# Fitting an antibody to a Nocardia DUF5753 protein

An exposed leucine rewards a binder for covering it, but covering the backbone or a charged side chain next door costs hydrogen bonds to water. This site, on a DUF5753 domain-containing protein from Nocardia, poses both problems together: nonpolar patches on its strands lie beside loops bearing serine and arginine. The binder is an antibody Fv, with chains VH and VL.

Target sequence: MATNAVDVREYPLLGGQTAYAVTRGTHTILVTPPSRISSPTHWEIWRLRSSCTLARARTAAEGIEHAHAILTR

Starting antibody: VH: EVQLVQSGAEVKKPGESLKISCKGSGYIFLIYYIGWVRQMPGKGLEWMGIIDPHKSITRYSPSFQGQVTISADKSISTAYLQWSSLKASDTAMYYCARITRGVLAMDFWGQGTLVTVSS VL: DIQMTQSPSSLSASVGDRVTITCRASQSVSNYLNWYQQKPGKAPKLLIYAASSLQSGVPSRFSGSGSGTDFTLTISSLQPEDFATYYCQQDYNLPWTFGQGTKVEVK

Backbone model:
């Protein structure tokens, strides 16, 4: 079953934080919260299985918007 | 059901190499870090290092820098700890644990791998 | 490196006792302090994160308090399954460090 709709799935993390997987078809983009040992002030947006950050965001909502835009280009 | 499954116990001689594994399942492997912890017989816990398996970036405790290598293969959701030349003092239990990104606690642990190094 | 010192190193207690374990950091770690429980032959288990937040599935008789350099783990009424070794661990600065552990034994 293939879908062209964008799906946003939440992945709760410890301490009340959430990561998001934004998926269209077989393409998944992760939106991950700031981390004190890597990206302490920004959310990161990156393709599943890629080692490169595609974008940064100040909020989860902004990050999801970036992921959505990337998937619908 | 989050699982971190480590490779089985090892009995080795000094000077031999070893690579032990930690396979994660039941969660998105790449959104967590993996840490390694040593416990020498009858002793406490010692943090060895951490890997971001997404970026393949590692950080080591100074006590273990140059003594071990931490790596990951993200295609099979597996982290590794390896020695190029084991010493008898490497005899210990080795745990992997996943580490959450925001709160950097080790919230789920593997079952441990016992490494025994003796002639 | 931030040194973590636990007190006591061991203690003997009976079921129903209130047990208090302390952990002192050599410099401030804010609230970035975790507590783990380890039973013989088992992997450690996270009890408390961020000094005072209880991990899911951990009984409410466990509590954590403190900030800065001085931290406490309390078991309000010790149960048979609580005989174990307890470790504090800071995640404020790398390298992360554990306390030396506190063994809670049956009296």
């Amino acid at each position: 079953m293939a879908t062209n709709a964008v799906d946003v799935r939440e992945y709760p993390l410890l301490g009340g934080q959430t990561a998001y997987a934004v998926t269209r078809g077989t393409h998944t983009i992760l939106v991950t919260p700031p981390s004190r040992i890597s990206s302490p002030t920004h959310w990161e947006i990156w393709r599943l299985r890629s080692s490169c950050t595609l974008a940064r965001a100040r909020t989860a909502a902004e990050g999801i918007e970036h992921a959505h835009a990337i998937l619908t280009r | 059901e989050v699982q971190l499954v480590q490779s089985g116990a090892e009995v080795k001689k000094p000077g031999e190499s070893l690579k032990i594994s930690c396979k994660g399942s039941g969660y998105i492997f790449l959104i967590y870090y993996i840490g390694w912890v040593r416990q020498m017989p009858g002793k406490g816990l010692e943090w060895m290092g951490i890997i971001d398996p997404h970026k393949s970036i590692t950080r080591y405790s100074p006590s273990f820098q140059g003594q071990v290598t931490i790596s990951a293969d993200k295609s099979i959701s597996t982290a590794y700890l390896q020695w190029s030349s084991l010493k008898a003092s490497d005899t210990a239990m080795y745990y992997c644990a996943r580490i959450t990104r925001g709160v950097l606690a080790m919230d789920f642990w593997g079952q441990g791998t016992l490494v025994t190094v003796s002639s | 490196d931030i040194q973590m010192t636990q007190s006591p190193s061991s203690l003997s207690a009976s079921v129903g006792d209130r047990v208090t374990i302390t952990c002192r950091a050599s410099q401030s770690v804010s609230n970035y302090l975790n507590w783990y429980q380890q039973k013989p032959g088992k992997a450690p288990k996270l009890l408390i994160y961020a000094a005072s937040s209880l991990q899911s599935g951990v009984p409410s008789r466990f509590s954590g308090s403190g900030s800065g350099t001085d931290f406490t783990l309390t078991i309000s009424s010790l149960q048979p399954e609580d005989f174990a070794t307890y470790y504090c661990q800071q995640d404020y600065n790398l390298p992360w460090t554990f306390g030396q552990g506190t063994k809670v034994e049956v009296k």

All structures and binding outcomes here are computed predictions, not measurements. Residues are numbered sequentially along each chain. Each candidate is built on, and compared with, the best design so far, called the reference.

## Around target L14 and R36

Q: What does VH V103I do?

A: The predicted effect is negative. Both valine and isoleucine rest against target L14, so the extra carbon finds no new partner. The contacts alone do not explain the loss.

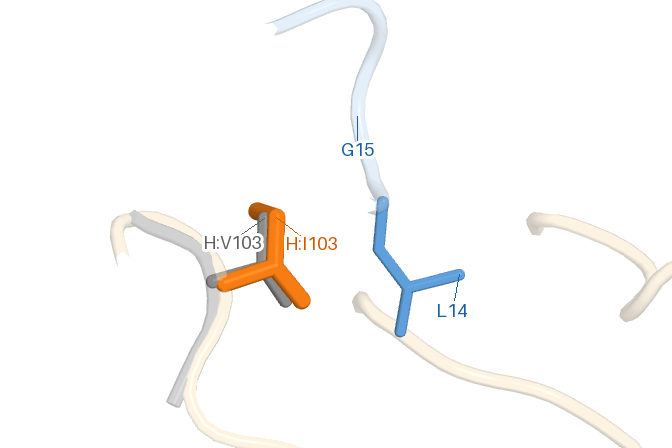
VH V103I beside target L14 and G15, with the old side chain gray, the new one orange and target residues blue. Each close-up shows one of several predicted models, with close polar atoms joined by dashes; the discussion ignores those that don't recur across predictions.

Q: How does VL Y92L fare?

A: Predicted binding is essentially unchanged. Tyrosine only grazes target R36, while leucine hydrogen-bonds to it through the backbone, a bond that needs no particular side chain. The reference stays.

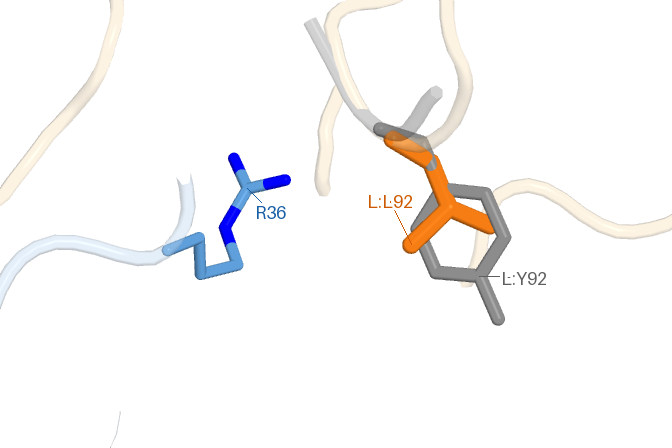
VL Y92L with target R36.

## The heavy-chain loops

Q: What happens with VH L30E/G102W?

A: Here the predicted effect is positive, and the candidate becomes the reference. In CDR-H1, VH L30 lay against target W46; glutamate instead touches target L48 and forms a salt bridge and a hydrogen bond with R49. In CDR-H3, tryptophan keeps glycine's backbone bond to target Q17, adds one to R36, and spreads over P34, S35, R36 and P40. Charge pairing and burial of flat proline surfaces are both plausible gains, but their shares cannot be separated.

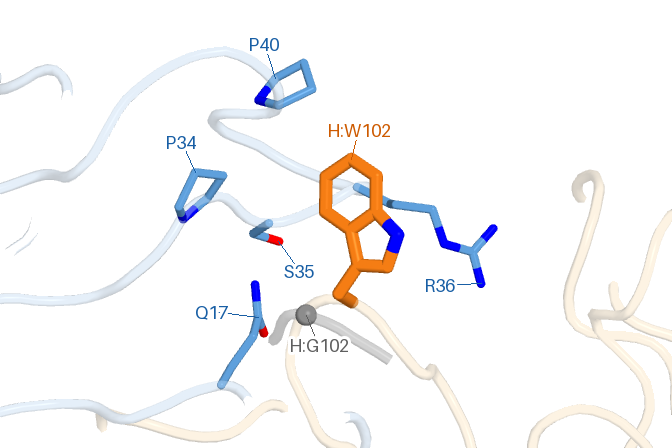
VH G102W with target Q17, P34, S35, R36 and P40.

Q: And VH P53L, in CDR-H2?

A: This substitution has a positive predicted effect and is carried forward. Neither side chain holds a steady target contact. Nearby, VH E30 gains target W46, while VH H54 gains T53 and loses a bond to the S50 backbone. Removing proline's constraint may let the loops settle differently.

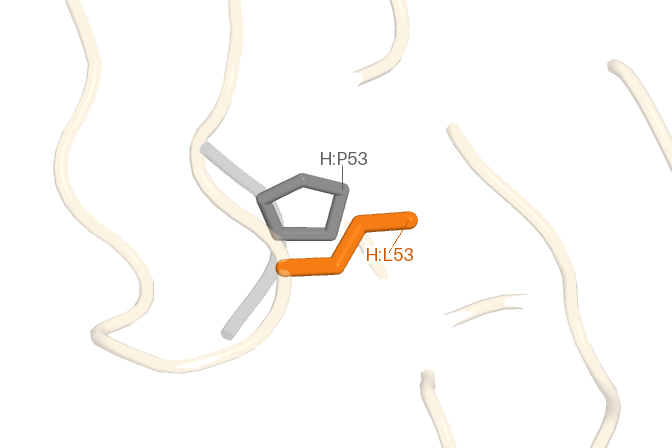
VH P53L, with no target residue close enough to draw.

## The target L13–G15 stretch

Q: What comes of VL Q55Y?

A: The predicted effect is neutral, so the reference stands. Glutamine brushes target L14 and tyrosine packs against it, but further cover for this already contacted leucine seems to add little.

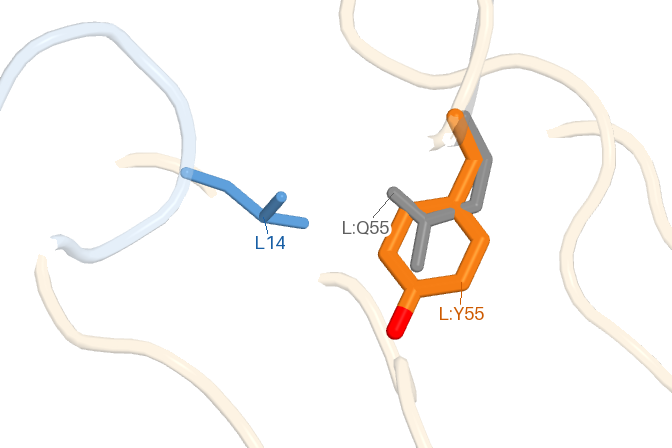
VL Q55Y with target L14.

Q: What about VH T100D with VL V29I?

A: The prediction hardly moves, and neither substitution is kept. Aspartate retains threonine's contact with target L14, adds L13 and hydrogen-bonds to the L14 backbone. VL position 29 makes no steady contact either way. Losses elsewhere, including the hold of VH K74 on target R49, may offset the new bond.

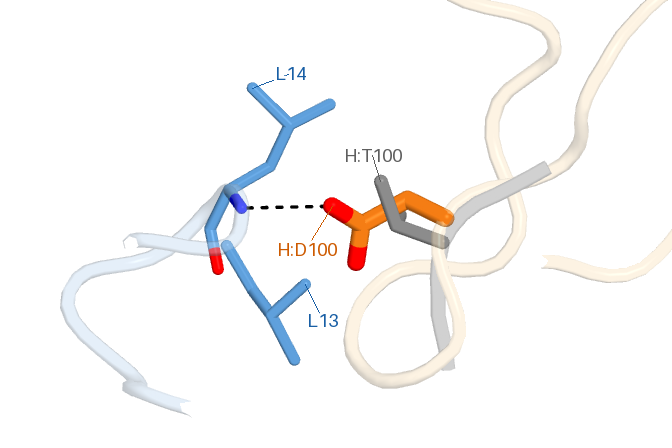
VH T100D with target L13 and L14.

Q: How does VH T100D/V103E with VL W96F compare?

A: The predicted effect is positive, and all three substitutions enter the reference. VH D100 again bonds to the target L14 backbone. VH E103 extends valine's L14 contact to target G15, and its backbone bonds to R36. VL F96 sits against target I37, as tryptophan did, and VL Y49 gains a bond to the target G15 backbone.

Polar partners for exposed backbone could explain the gain. Since VH T100D brought no benefit in its earlier pairing, the other substitutions or the combination probably matter.

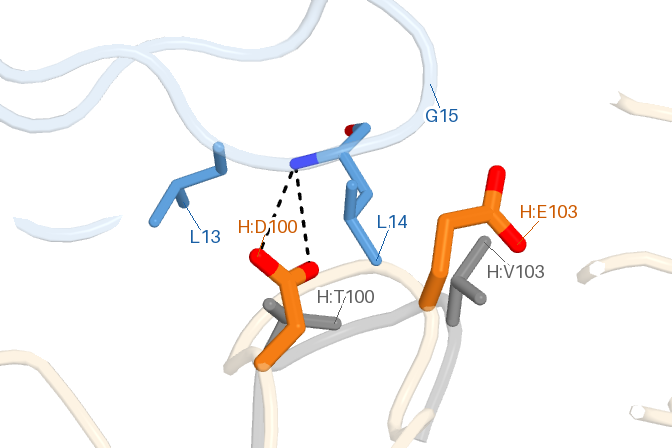
VH V103E and T100D with target L13, L14 and G15.

## The target P33–S38 loop and its neighbors

Q: What does VH H54D/R101P/W102F do?

A: Its predicted effect is negative. VH H54 lay against target W46 and S51; aspartate keeps only W46 and sits near the like charge of E44. Proline preserves arginine's backbone bond to target S35 but trades T32 for L13. Phenylalanine touches target G15 and Q17, giving up tryptophan's contacts with L13, P33 and P34. Repulsion and reduced coverage are both suspects.

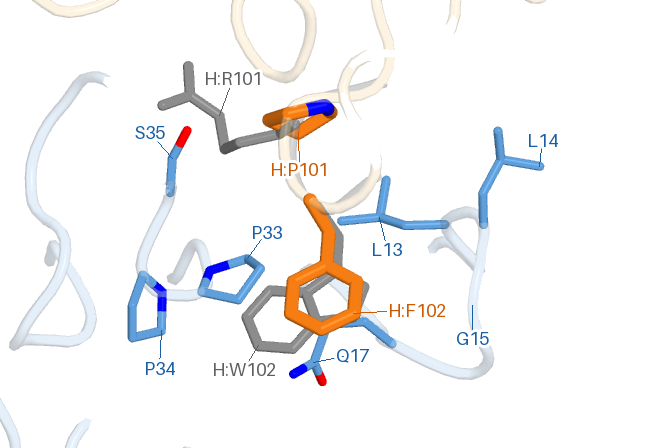
VH W102F and R101P with target L13–G15, Q17 and P33–S35.

Q: What follows from VH E103R with VL Y32G/L94Q?

A: Predicted binding stays about level, and the reference is retained. Arginine keeps target L14 but loses glutamate's G15 contact and backbone bond to R36. Glycine abandons tyrosine's packing on target R36, and glutamine only skims I37, which leucine covered. New bonds from VH K55 to target S38 and VL Y92 to target R36 may compensate. Negative charge at VH 103 does not appear essential.

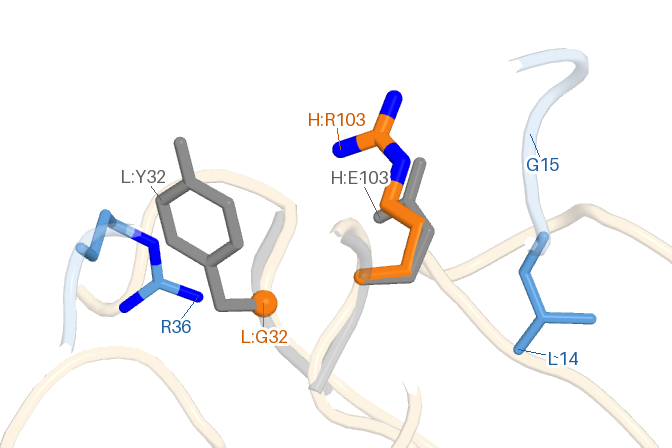
VH E103R and VL Y32G with target L14, G15 and R36.

Q: How about VH D52P with VL Y32W/L94Y?

A: The combination has a negative predicted effect. Proline meets target I37, whereas aspartate lightly touched S38. Tryptophan lies against target R36 as tyrosine did, and VL Y94 largely loses leucine's contact with target I37. VH Y33 also loses its hydrogen bond to target S38. The larger rings find no new partners, though no single substitution can be blamed.

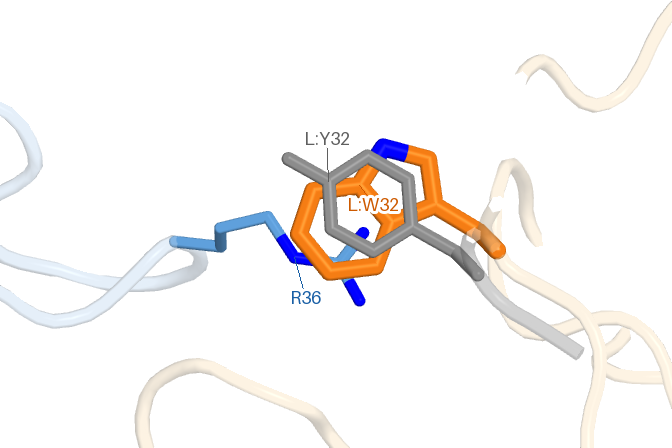
VL Y32W with target R36.

Q: What happens with VH E30I/R101F?

A: The effect is predicted to be negative. Isoleucine contacts target L30, W46 and L48 but cannot reproduce glutamate's hydrogen bond to the R49 backbone. Phenylalanine keeps the backbone bond to target S35 and packs there instead of on T32. The bond from VH Y33 to target S38 disappears again. Added nonpolar contact apparently does not repay these losses.

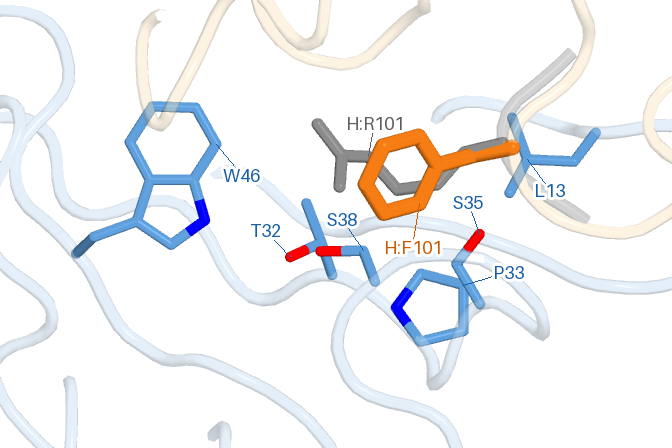
VH R101F with target L13, T32, P33, S35, S38 and W46.

Q: And VH D100E/R101K with VL L94P?

A: Negative is the predicted effect here too. Glutamate reproduces aspartate's contacts with target L13 and L14. Lysine leaves target T32, packs on S35 and shifts the backbone bond to R36. Proline drops leucine's contact with target I37. VH I31 also loses target Y11 and A19, and VH Y33 its bond to target S38, suggesting that preserving charge does not guarantee the same fit.

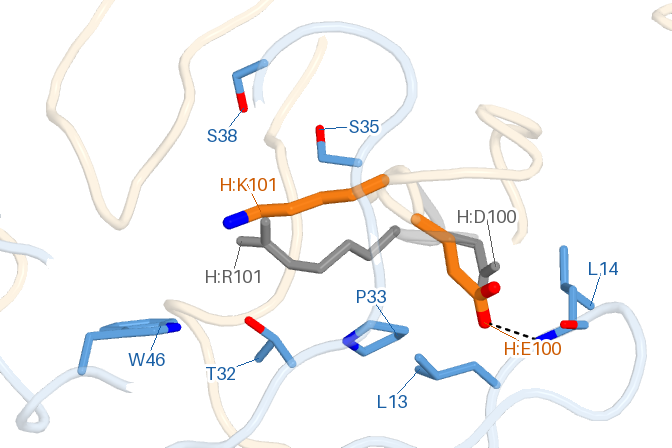
VH R101K and D100E with target L13, L14, T32, P33, S35, S38 and W46.

## From the target Y11 strand across to R36

Q: What does VH Y32F change?

A: The predicted effect is negligible, and tyrosine stays. Phenylalanine still rests on target L13 but lacks the hydroxyl that bonded to the P12 backbone, so that bond seems dispensable.

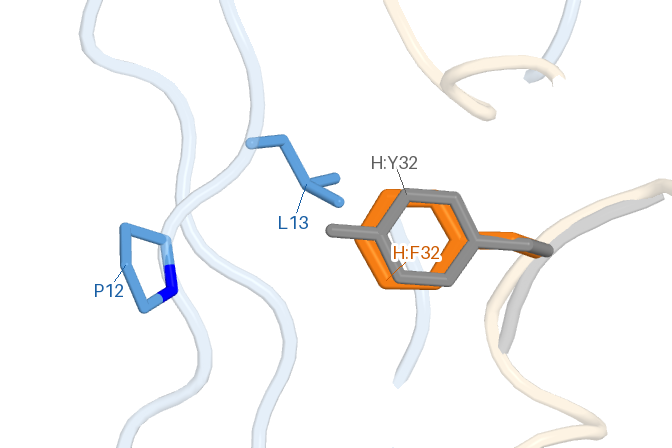
VH Y32F with target P12 and L13.

Q: How does VH E103D/D107L with VL Y32I fare?

A: Together they give a negative predicted effect. The shorter aspartate keeps target L14 but loses G15 and the backbone bond to R36. VH 107 remains marginal to target L14, and isoleucine takes over tyrosine's R36 contact. VH R103 lost the same contacts without an overall penalty, so the cause may lie elsewhere, perhaps in VH W102 leaving target L13 and Q17.

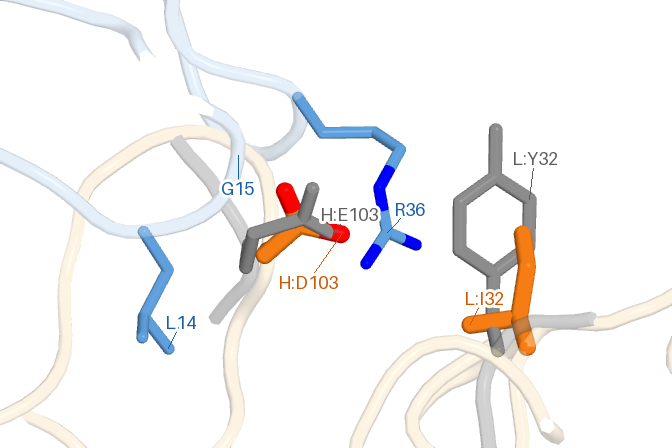
VH E103D and VL Y32I with target L14, G15 and R36.

Q: What about VH I28P with VL D91Y?

A: For this pair the predicted effect is negative. Proline keeps isoleucine's contacts with target Y11 and L30. Tyrosine, however, forfeits both the salt bridge and the backbone bond that aspartate made with target R36. Losing that charge partner is the likelier cause, though it is not tested alone.

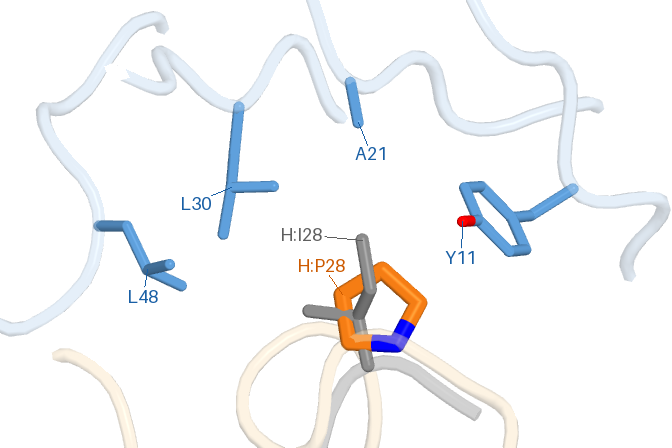
VH I28P with target Y11, A21, L30 and L48.

Q: What does VH I31N do?

A: This substitution carries a negative predicted effect. Isoleucine nestles against target Y11, A19 and L30, while asparagine only grazes them and T32. A polar amide is probably a poor filler for this largely nonpolar patch.

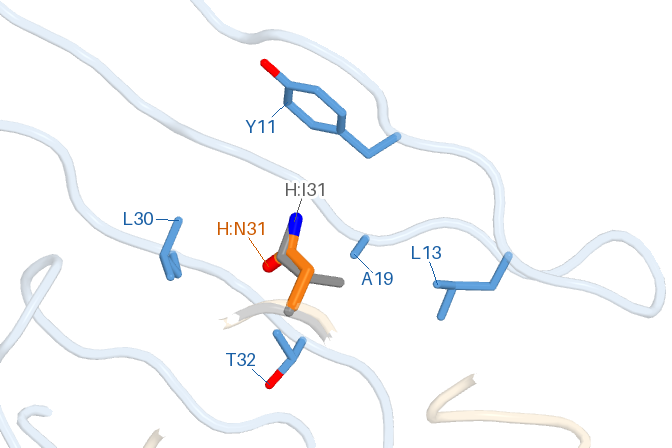
VH I31N with target Y11, L13, A19, L30 and T32.

## The whole interface

The best design carries VH L30E/P53L/T100D/G102W/V103E and VL W96F. Its predicted binding is far better than the start's, and its interface is modelled with confidence.

Final antibody: VH: EVQLVQSGAEVKKPGESLKISCKGSGYIFEIYYIGWVRQMPGKGLEWMGIIDLHKSITRYSPSFQGQVTISADKSISTAYLQWSSLKASDTAMYYCARIDRWELAMDFWGQGTLVTVSS VL: DIQMTQSPSSLSASVGDRVTITCRASQSVSNYLNWYQQKPGKAPKLLIYAASSLQSGVPSRFSGSGSGTDFTLTISSLQPEDFATYYCQQDYNLPFTFGQGTKVEVK

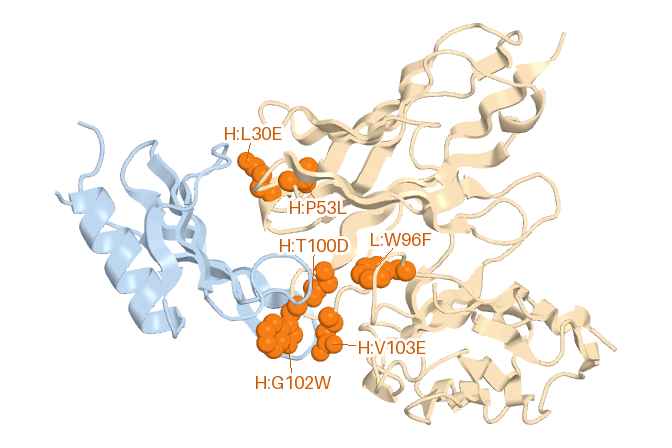
The final complex, with the target pale blue, the binder pale orange and side chains that differ from the start as orange spheres.

On the target's strands, the predictions favor nonpolar cover: VH I28 and especially VH I31 against target Y11 and L30, with a ring at VH 32 over target L13. Leucine is preferred to proline at VH 53, apparently for indirect reasons.

Around the target's loops, the evidence comes mostly from combined substitutions. Favored designs place VH W102 over target P33 and P34, and give polar groups partners: VH E30 and D100 for the target R49 and L14 backbones, VH Y33 for target S35 and S38, VH K55 for target E44, and VL D91 for target R36. They also keep VH R101 against target T32, and VH L104 and VL F96 against target I37.

The predictions argue against asparagine at VH 31 and isoleucine at VH 103. More tentatively, they discourage placing an acid near target E44, replacing VH R101, shrinking VH W102, or leaving target R36 without its salt bridge.